# Side-chain swaps in a nanobody against a Mur ligase domain protein

The target was a bacterial Mur ligase N-terminal catalytic domain-containing protein.

Target sequence: MRKVHFISIGGSVMHSLAIELKRLNYVVTGSDDVIYEPSKSSLIENDLYPKELGWHESNIKDDLDFVILGMHARSDNPELKLAKHKK

Starting nanobody, numbered sequentially along the chain: EVQLVESGGGLVQPGRSLTLSCAASGFTVSRYMMGWYRQAPGKQRELVALIFGGVLAYADSVKGRFTISRDNAKNSIYLQMNSLRPEDTALYYCAKLPVYIGGGSGDYDDYWGQGTQVTVSS

Structure prediction before any mutation:
Amino acid sequence: MRKVHFISIGGSVMHSLAIELKRLNYVVTGSDDVIYEPSKSSLIENDLYPKELGWHESNIKDDLDFVILGMHARSDNPELKLAKHKK
Amino acid sequence: EVQLVESGGGLVQPGRSLTLSCAASGFTVSRYMMGWYRQAPGKQRELVALIFGGVLAYADSVKGRFTISRDNAKNSIYLQMNSLRPEDTALYYCAKLPVYIGGGSGDYDDYWGQGTQVTVSS
């Protein structure tokens, strides 16, 4: 079973992709610092809304198969930095 | 060498259609997440559509009007834009989107072309 984490899951296209991957039996997690409607309601309905908003290094687990970057993920994002380092 | 070449833009009236094309070289489009961005003057670049394997996703502003597709034989992706509106006016870019894979360097880099202008006006 493939495991994927989204950095900036609340994006207009990214939340839709996350939902579709979950429907295809991916294990999906995501993070964001702020999530607006309609993404917020859609993610909640699909059990994909982050438990806590913000960036948390604990989200970058060793068994992830993919990390998908939202459109404007910053190069200094702590989750991105950790994902790159674990290689 | 990775290259992405967009084409198909132009000036069209509201309610009309356009098809954008993106020819890729240096990689196989079917193995990567591919998408279309647009940027209107004074606005941030926004992702409008993506294709990843058999999965398609769209921004809410274009759902039902735009369709992304892939032709593996031509190593190309397309954006069919129907029912065009003035707010769709933008420079449209084809992109290889960043997906960071375990053990991966390089796969997190995004690549995009020069863009093709779409102008929707009376």
């Amino acid at each position: 079973m493939r495991k994927v984490h989204f950095i900036s899951i609340g994006g207009s296209v990214m939340h839709s992709l996350a939902i579709e991957l979950k429907r295809l039996n991916y294990v999906v997690t995501g993070s964001d610092d702020v999530i607006y409607e309609p993404s917020k309601s859609s993610l909640i309905e699909n059990d994909l809304y982050p438990k806590e908003l913000g960036w948390h290094e604990s989200n970058i687990k060793d068994d992830l198969d993919f990390v998908i970057l939202g459109m404007h993920a910053r190069s200094d994002n702590p989750e991105l930095k950790l994902a790159k380092h674990k290689k | 060498e990775v290259q992405l070449v967009e084409s198909g833009g132009g000036l069209v009236q509201p309610g009309r259609s356009l098809t954008l094309s993106c020819a890729a070289s240096g990689f196989t489009v079917s193995r990567y997440m591919m998408g279309w961005y647009r940027q209107a003057p004074g606005k941030q670049r926004e992702l409008v559509a993506l294709i990843f394997g058999g999965v398609l996703a769209y921004a809410d502003s274009v759902k039902g009007r735009f369709t992304i597709s892939r032709d593996n034989a031509k190593n190309s992706i397309y954006l069919q834009m129907n029912s065009l509106r003035p707010e769709d006016t933008a420079l449209y870019y084809c992109a290889k989107l960043p997906v960071y894979i375990g053990g991966g360097s390089g796969d997190y880099d995004d690549y995009w072309g020069q863009g093709t202008q779409v102008t929707v006006s009376s």

All structures and binding effects were computed rather than measured, and may be mistaken.

## Tyr100Phe/Gly103Trp

Predicted affinity after Tyr100Phe/Gly103Trp stood about level with that of the starting nanobody, which remained the parent sequence. In CDR3, Tyr100 had formed a backbone hydrogen bond with target Val67 and rested against Lys84 and Lys87. Phe100 only grazed the target and Trp103 found no steady partner, so the contacts did not explain the tolerance.

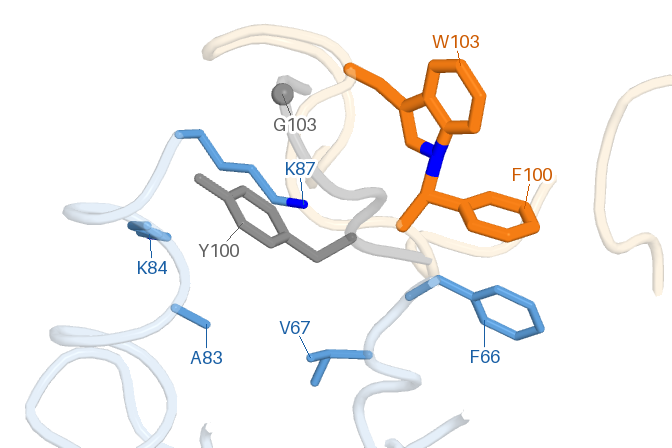
Tyr100Phe/Gly103Trp near target Val67, Lys84 and Lys87, with old side chains gray, new ones orange and target residues blue. These views use one predicted model apiece and draw its polar contacts as dashes; the text follows the consensus of the predictions, so the two can differ.

## Tyr100Ile/Tyr108Asp

Variant Tyr100Ile/Tyr108Asp was predicted to be affinity-enhancing and became the parent sequence. Ile100 kept the backbone bond to target Val67 and lay against Ala83 and Lys87. Binder position 108 exchanged contact with target Lys84 for a salt bridge to Lys87. A compact hydrophobe and an acid plausibly suited this partly nonpolar, lysine-rich patch, although neither swap was tested alone.

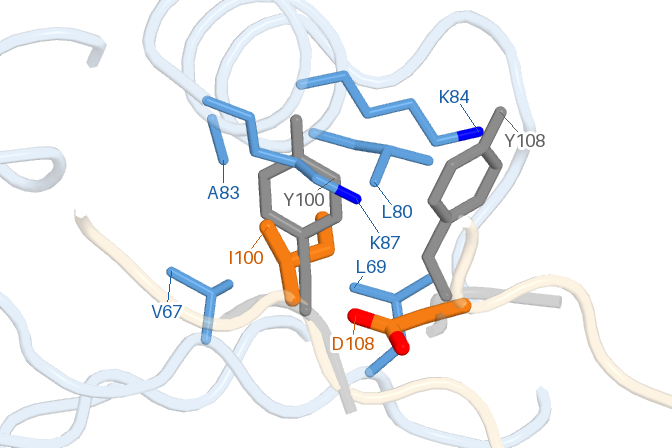
Tyr100Ile/Tyr108Asp beside target Val67, Ala83, Lys84 and Lys87.

## Tyr32Asn/Pro98Arg

The prediction flagged Tyr32Asn/Pro98Arg as a possible affinity gain, and both swaps were carried forward. CDR1 position 32 had no steady contact before or after, while Arg98, like the proline, leaned on target Leu69. Binder Ile100 gained packing against target Val67, Leu69 and Leu80, although binder Gly102 lost a backbone bond to target Asp65. Removing proline may have let CDR3 settle differently.

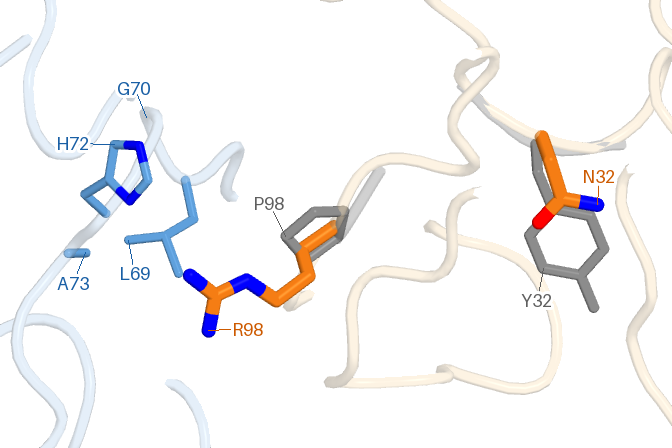
Tyr32Asn/Pro98Arg with target Leu69, His72 and Ala73.

## Arg98Thr/Ile100Trp

Modelled affinity after Arg98Thr/Ile100Trp fell far below that of the parent sequence, which was retained. Thr98 merely brushed target Leu69. Trp100 kept the backbone bond to target Val67 but lost contact with Leu80 and Ala83, and binder Ile101 lost its own bond to Val67. The bulky indole may have displaced the loop from the target strand.

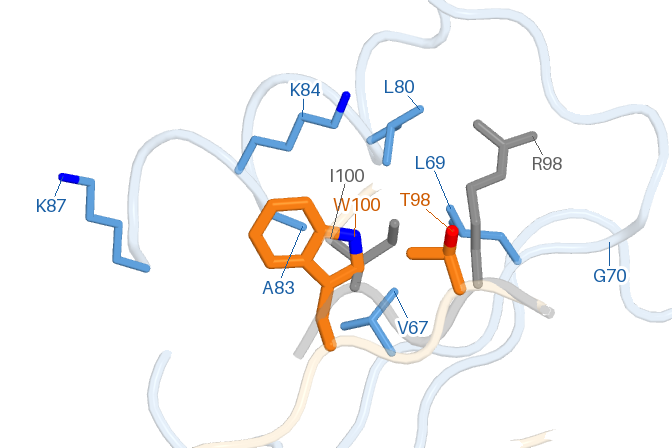
Arg98Thr/Ile100Trp among target Val67, Leu69, Leu80 and Lys84.

## Phe52Met/Ala57Arg

Variant Phe52Met/Ala57Arg was computed to be strongly affinity-lowering and was dropped. In CDR2, Phe52 had nestled against target Phe66 and Ile68, whereas methionine held no steady contact. Arg57 formed a salt bridge with target Glu20 but gave up alanine's fit against Ser16 and Leu17. The new charge pair apparently could not replace close packing.

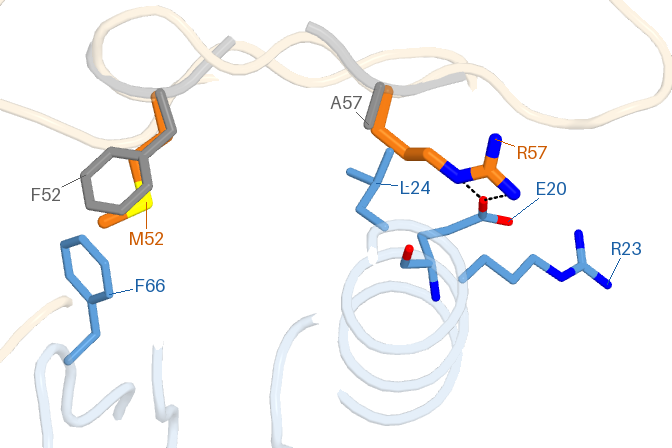
Phe52Met/Ala57Arg near target Glu20 and Phe66, with the old binder laid onto the new pose.

## Ile101Trp/Gly102Ile

Ile101Trp/Gly102Ile was flagged for a predicted affinity gain and became the parent sequence. Trp101 retained contact with target Phe66, though not isoleucine's backbone bond to Val67. Where glycine had hardly reached the target, Ile102 touched Leu64, Asp65, Val67 and Ala83 and bonded to the Asp65 backbone. Filling this largely nonpolar site may have outweighed the lost contacts.

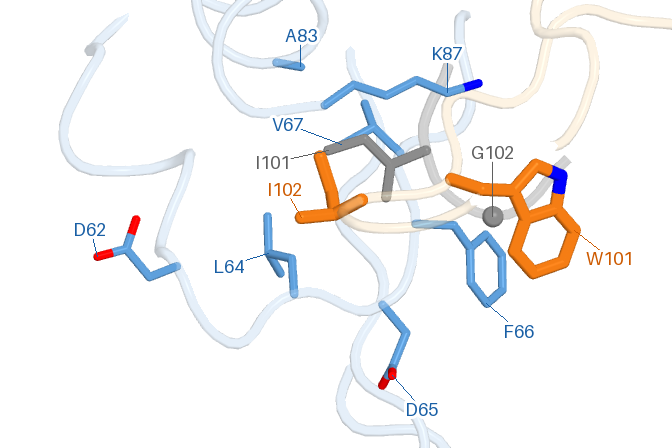
Ile101Trp/Gly102Ile alongside target Leu64, Asp65, Phe66 and Ala83.

## Gly53Arg/Gly54Glu

Computed affinity after Gly53Arg/Gly54Glu stood above that of the parent sequence, and both swaps were kept. Neither glycine had engaged the target steadily. Arg53 hydrogen-bonded to target Tyr26 and the Met1 backbone, Glu54 met target Leu24, and binder Phe52 gained target Leu21. The benefit could have come from a broader interface or simply from a less flexible CDR2.

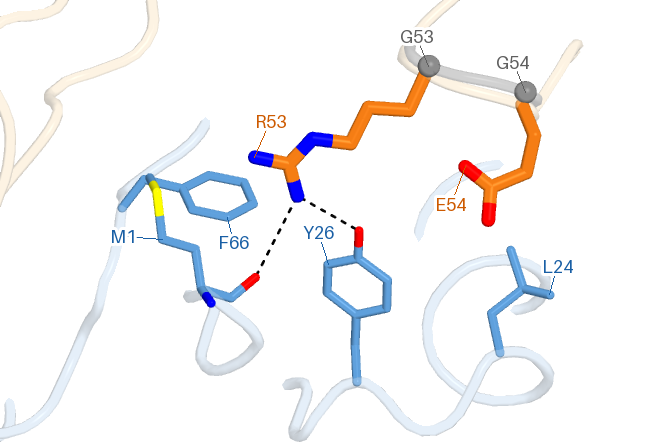
Gly53Arg/Gly54Glu near target Met1, Leu24 and Tyr26.

## Ile102Thr/Asp108Lys

Variant Ile102Thr/Asp108Lys was predicted to lower affinity sharply and was discarded. Thr102 hydrogen-bonded to target Asp65 but abandoned the nonpolar contacts with Leu64, Val67 and Ala83. Lys108 lost the salt bridge to target Lys87 and brought positive charge toward an already positive region. Either change could have been costly.

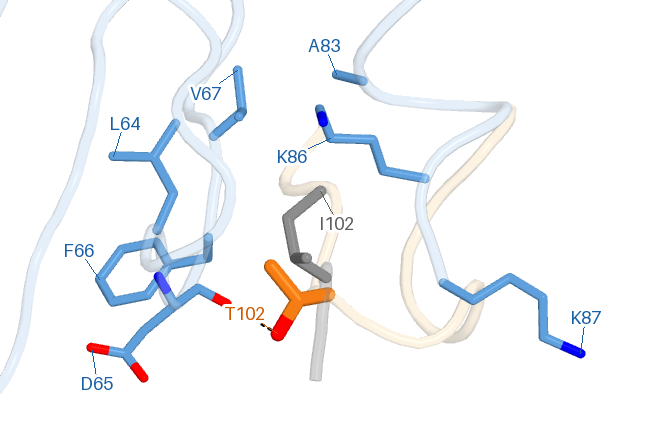
Ile102Thr beside target Leu64, Asp65, Val67 and Ala83.

## Phe52Gln/Val55Arg

The prediction flagged Phe52Gln/Val55Arg as a large affinity loss, so the parent sequence stayed. Gln52 lost the ring's contacts with target Leu21 and Phe66, while Arg55 lay against target Leu24 instead of Leu17 and Glu20. Polar side chains seemed poorly suited to this mostly hydrophobic surface.

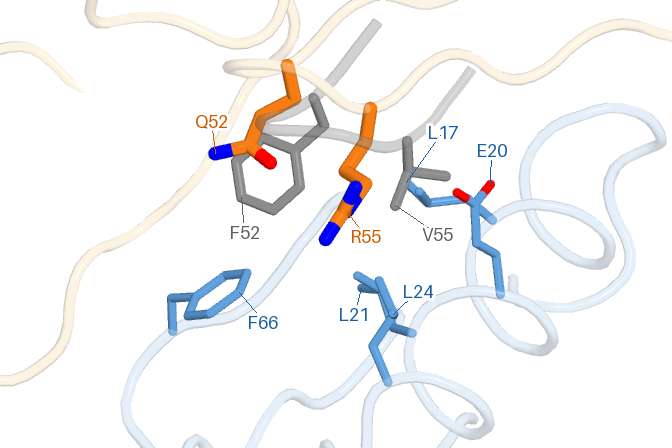
Phe52Gln/Val55Arg with target Leu17, Leu21, Leu24 and Phe66.

## Val55Arg/Ala59Met

Predicted affinity after Val55Arg/Ala59Met stood below that of the parent sequence, and neither swap was kept. Arg55 again left target Leu17 and Glu20 for Leu24, while Met59, like alanine, only skimmed the surface. This suggested that valine fitted the helix better, and that losing binder Phe52 had deepened the previous variant's decline.

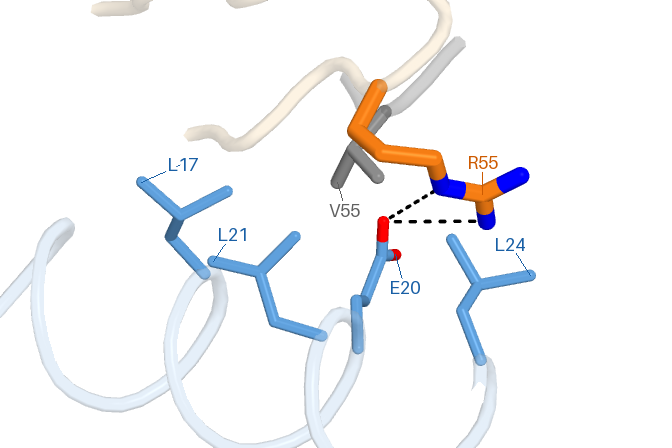
Val55Arg near target Leu17, Glu20, Leu21 and Leu24.

## Met33Leu/Asp110Leu

Variant Met33Leu/Asp110Leu was modelled as affinity-enhancing and became the parent sequence. Leu33 touched target Leu17 and Ile68 just as methionine had, and Leu110 added only a glancing contact with target Met71. Elsewhere, binder Arg98 gained a hydrogen bond to the backbone of target Ala73. The direct contacts explained little, so the effect may have been indirect.

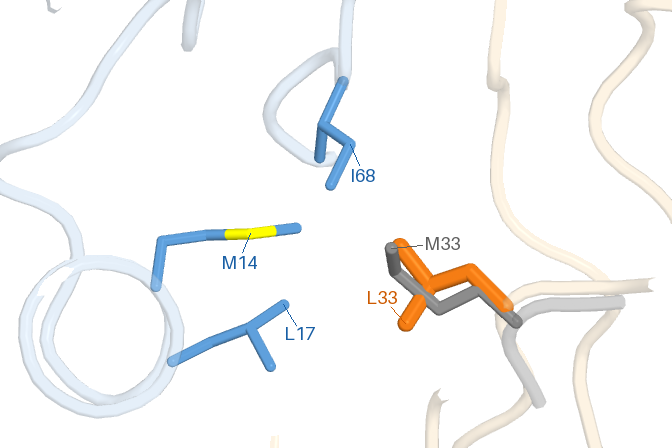
Met33Leu among target Met14, Leu17 and Ile68.

## Trp101Tyr/Gly104Ser

Trp101Tyr/Gly104Ser was flagged as making little difference to predicted affinity and was not adopted. Tyrosine took over tryptophan's contact with target Phe66, and binder position 104 stayed at the fringe, near target Lys87. Either aromatic ring appeared adequate.

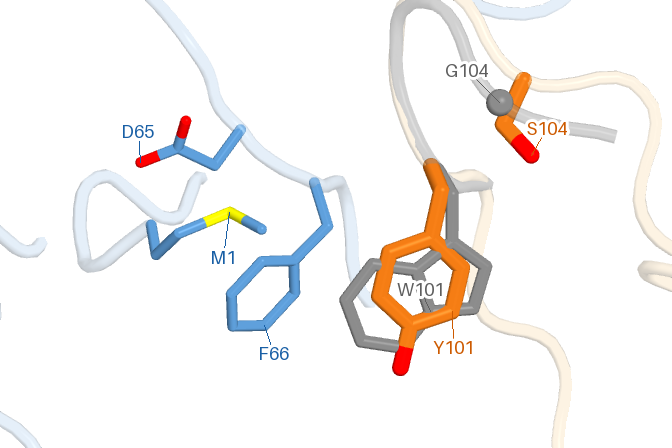
Trp101Tyr/Gly104Ser with target Met1, Asp65 and Phe66.

## Arg53Asn/Tyr58Phe

Modelled affinity after Arg53Asn/Tyr58Phe stood roughly level with that of the parent sequence, which was retained. Asn53 kept the hydrogen bond to target Tyr26 but not the one to Met1, suggesting that the latter was dispensable. Binder residue 58 made only faint contact, with or without its hydroxyl.

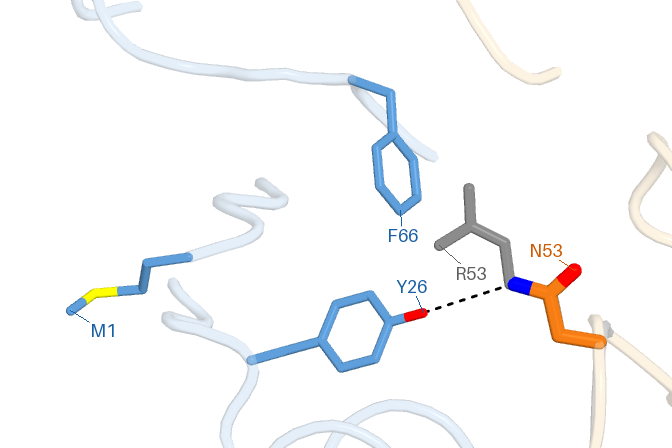
Arg53Asn beside target Met1, Tyr26 and Phe66.

## Leu50Tyr/Asp108Arg

Variant Leu50Tyr/Asp108Arg was computed to be strongly affinity-lowering and was set aside. Tyr50 kept leucine's contacts with target Val13 and Leu17 but lost Met14. Arg108 forfeited the salt bridge to target Lys87, a residue that binder Ile100 and Gly106 also released. Crowding at the helix, repulsion near the lysines, or both may have been responsible.

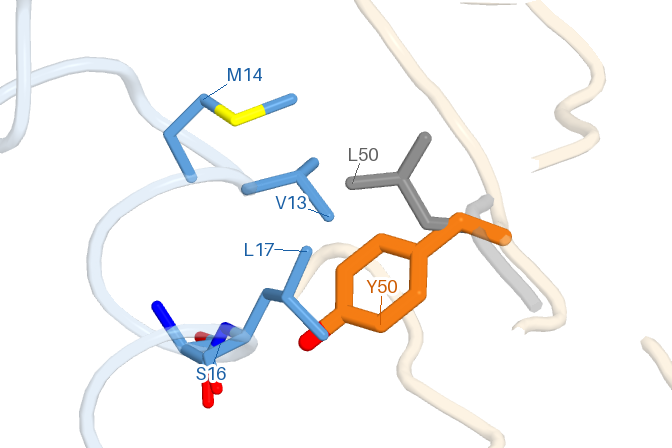
Leu50Tyr near target Val13, Met14 and Leu17.

## Tyr58Phe/Gly106Gln

The prediction flagged Tyr58Phe/Gly106Gln as possibly neutral for affinity, leaving the parent sequence unchanged. Binder Phe58 remained peripheral. Gln106 preserved glycine's hydrogen bond to target Lys87, presumably because that bond used the binder's backbone.

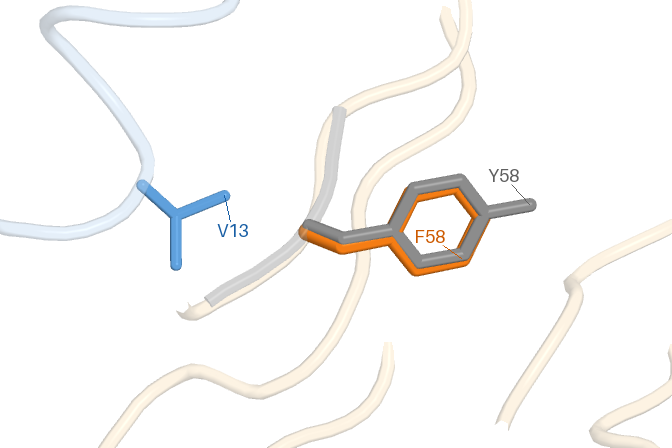
Tyr58Phe beside target Val13.

## Leu56Lys/Trp101Tyr

Computed affinity after Leu56Lys/Trp101Tyr stayed close to that of the parent sequence, and the swaps were not kept. Lys56, like leucine, only brushed target Glu20 and formed no salt bridge. Tyr101 again stood in for tryptophan against target Phe66.

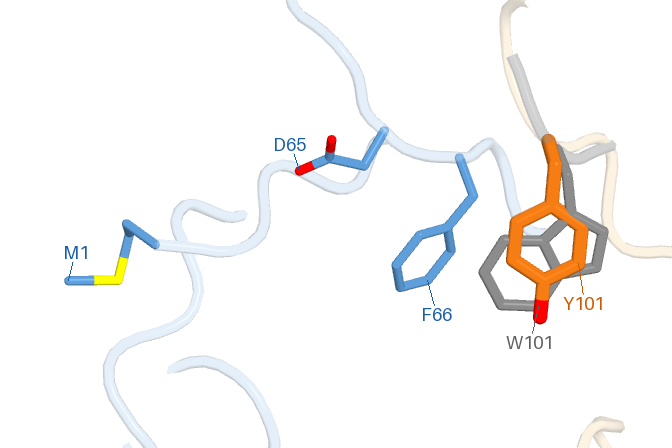
Trp101Tyr near target Asp65 and Phe66.

## Leu50Val/Arg53Tyr

Variant Leu50Val/Arg53Tyr was predicted to be affinity-preserving and was not carried forward. Val50 held target Val13 and Leu17 but lost Met14, so that lost contact alone was unlikely to explain the earlier Tyr50 result. Tyr53 made neither of arginine's hydrogen bonds, implying that they contributed little.

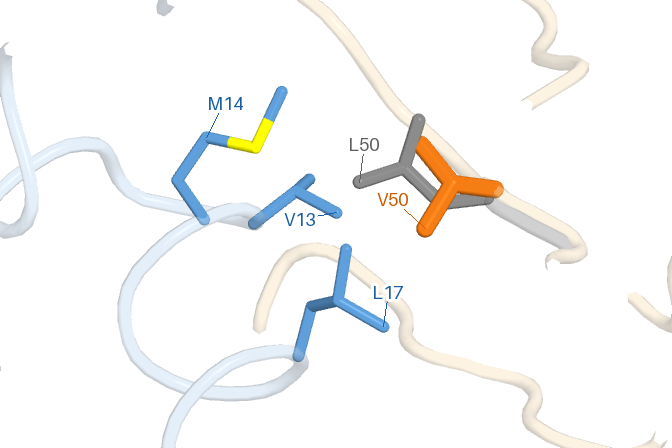
Leu50Val among target Val13, Met14 and Leu17.

## Ile102Leu/Asp108Ser

Ile102Leu/Asp108Ser was flagged as leaving predicted affinity about the same, and the parent sequence stood. Leu102 kept the backbone bond to target Asp65 and contacts with Leu64, Ala83 and Lys86. Ser108 lost the salt bridge to target Lys87 without evident cost, so avoiding positive charge there may have mattered more than forming the bridge.

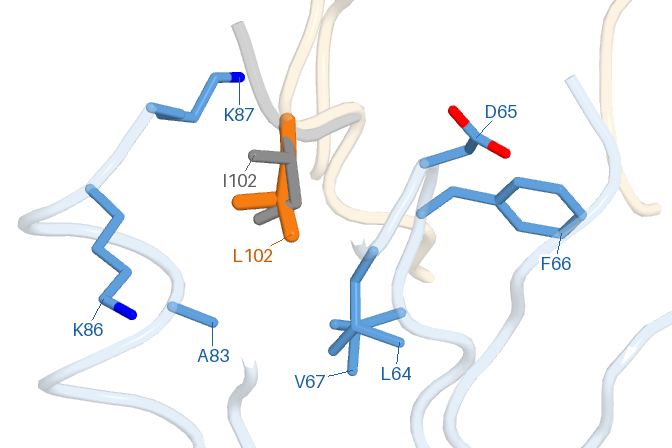
Ile102Leu alongside target Leu64, Asp65, Ala83 and Lys86.

## The resulting design

The best design overall combined Tyr32Asn/Met33Leu/Gly53Arg/Gly54Glu/Pro98Arg/Tyr100Ile/Ile101Trp/Gly102Ile/Tyr108Asp/Asp110Leu. It was predicted to bind far better than the starting nanobody, and its interface was modelled with confidence.

Final sequence: EVQLVESGGGLVQPGRSLTLSCAASGFTVSRNLMGWYRQAPGKQRELVALIFREVLAYADSVKGRFTISRDNAKNSIYLQMNSLRPEDTALYYCAKLRVIWIGGSGDDDLYWGQGTQVTVSS

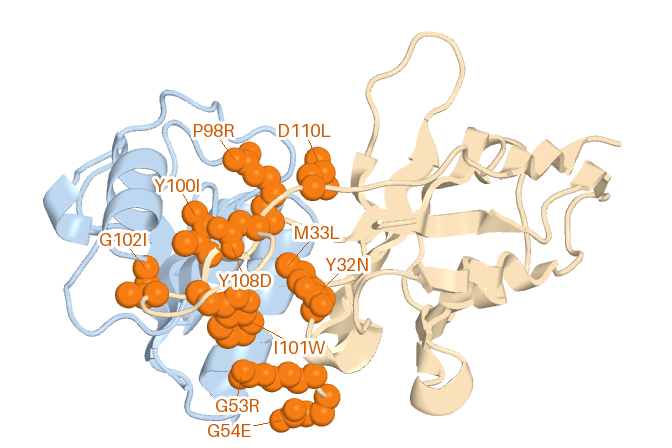
The whole final complex, with the target pale blue, the binder pale orange and side chains that differ from the start as orange spheres.

## What this target wanted from a binder

Because the swaps came in pairs, preferences at single positions remained inferences. The predictions favored a CDR3 whose backbone, at positions 98, 100 and 102, paired with target Leu69, Val67 and Asp65. The favored side chains were arginine at 98, isoleucine at 100, an aromatic ring at 101 against target Phe66, and isoleucine or leucine at 102. Near target Lys87, binder position 108 accepted aspartate or serine.

Across the target's Leu17 helix and neighboring strand, the predictions favored nonpolar binder residues: leucine at 33, leucine or valine at 50, phenylalanine at 52, valine at 55 and alanine at 57. They also favored replacing the glycine pair at 53 and 54, although position 53 accepted several side chains.

The swaps to avoid were those that accompanied predicted losses: lysine or arginine at 108, arginine at 55 or 57, tyrosine at 50, threonine at 102, removal of the ring at 52, and tryptophan at 100 together with threonine at 98.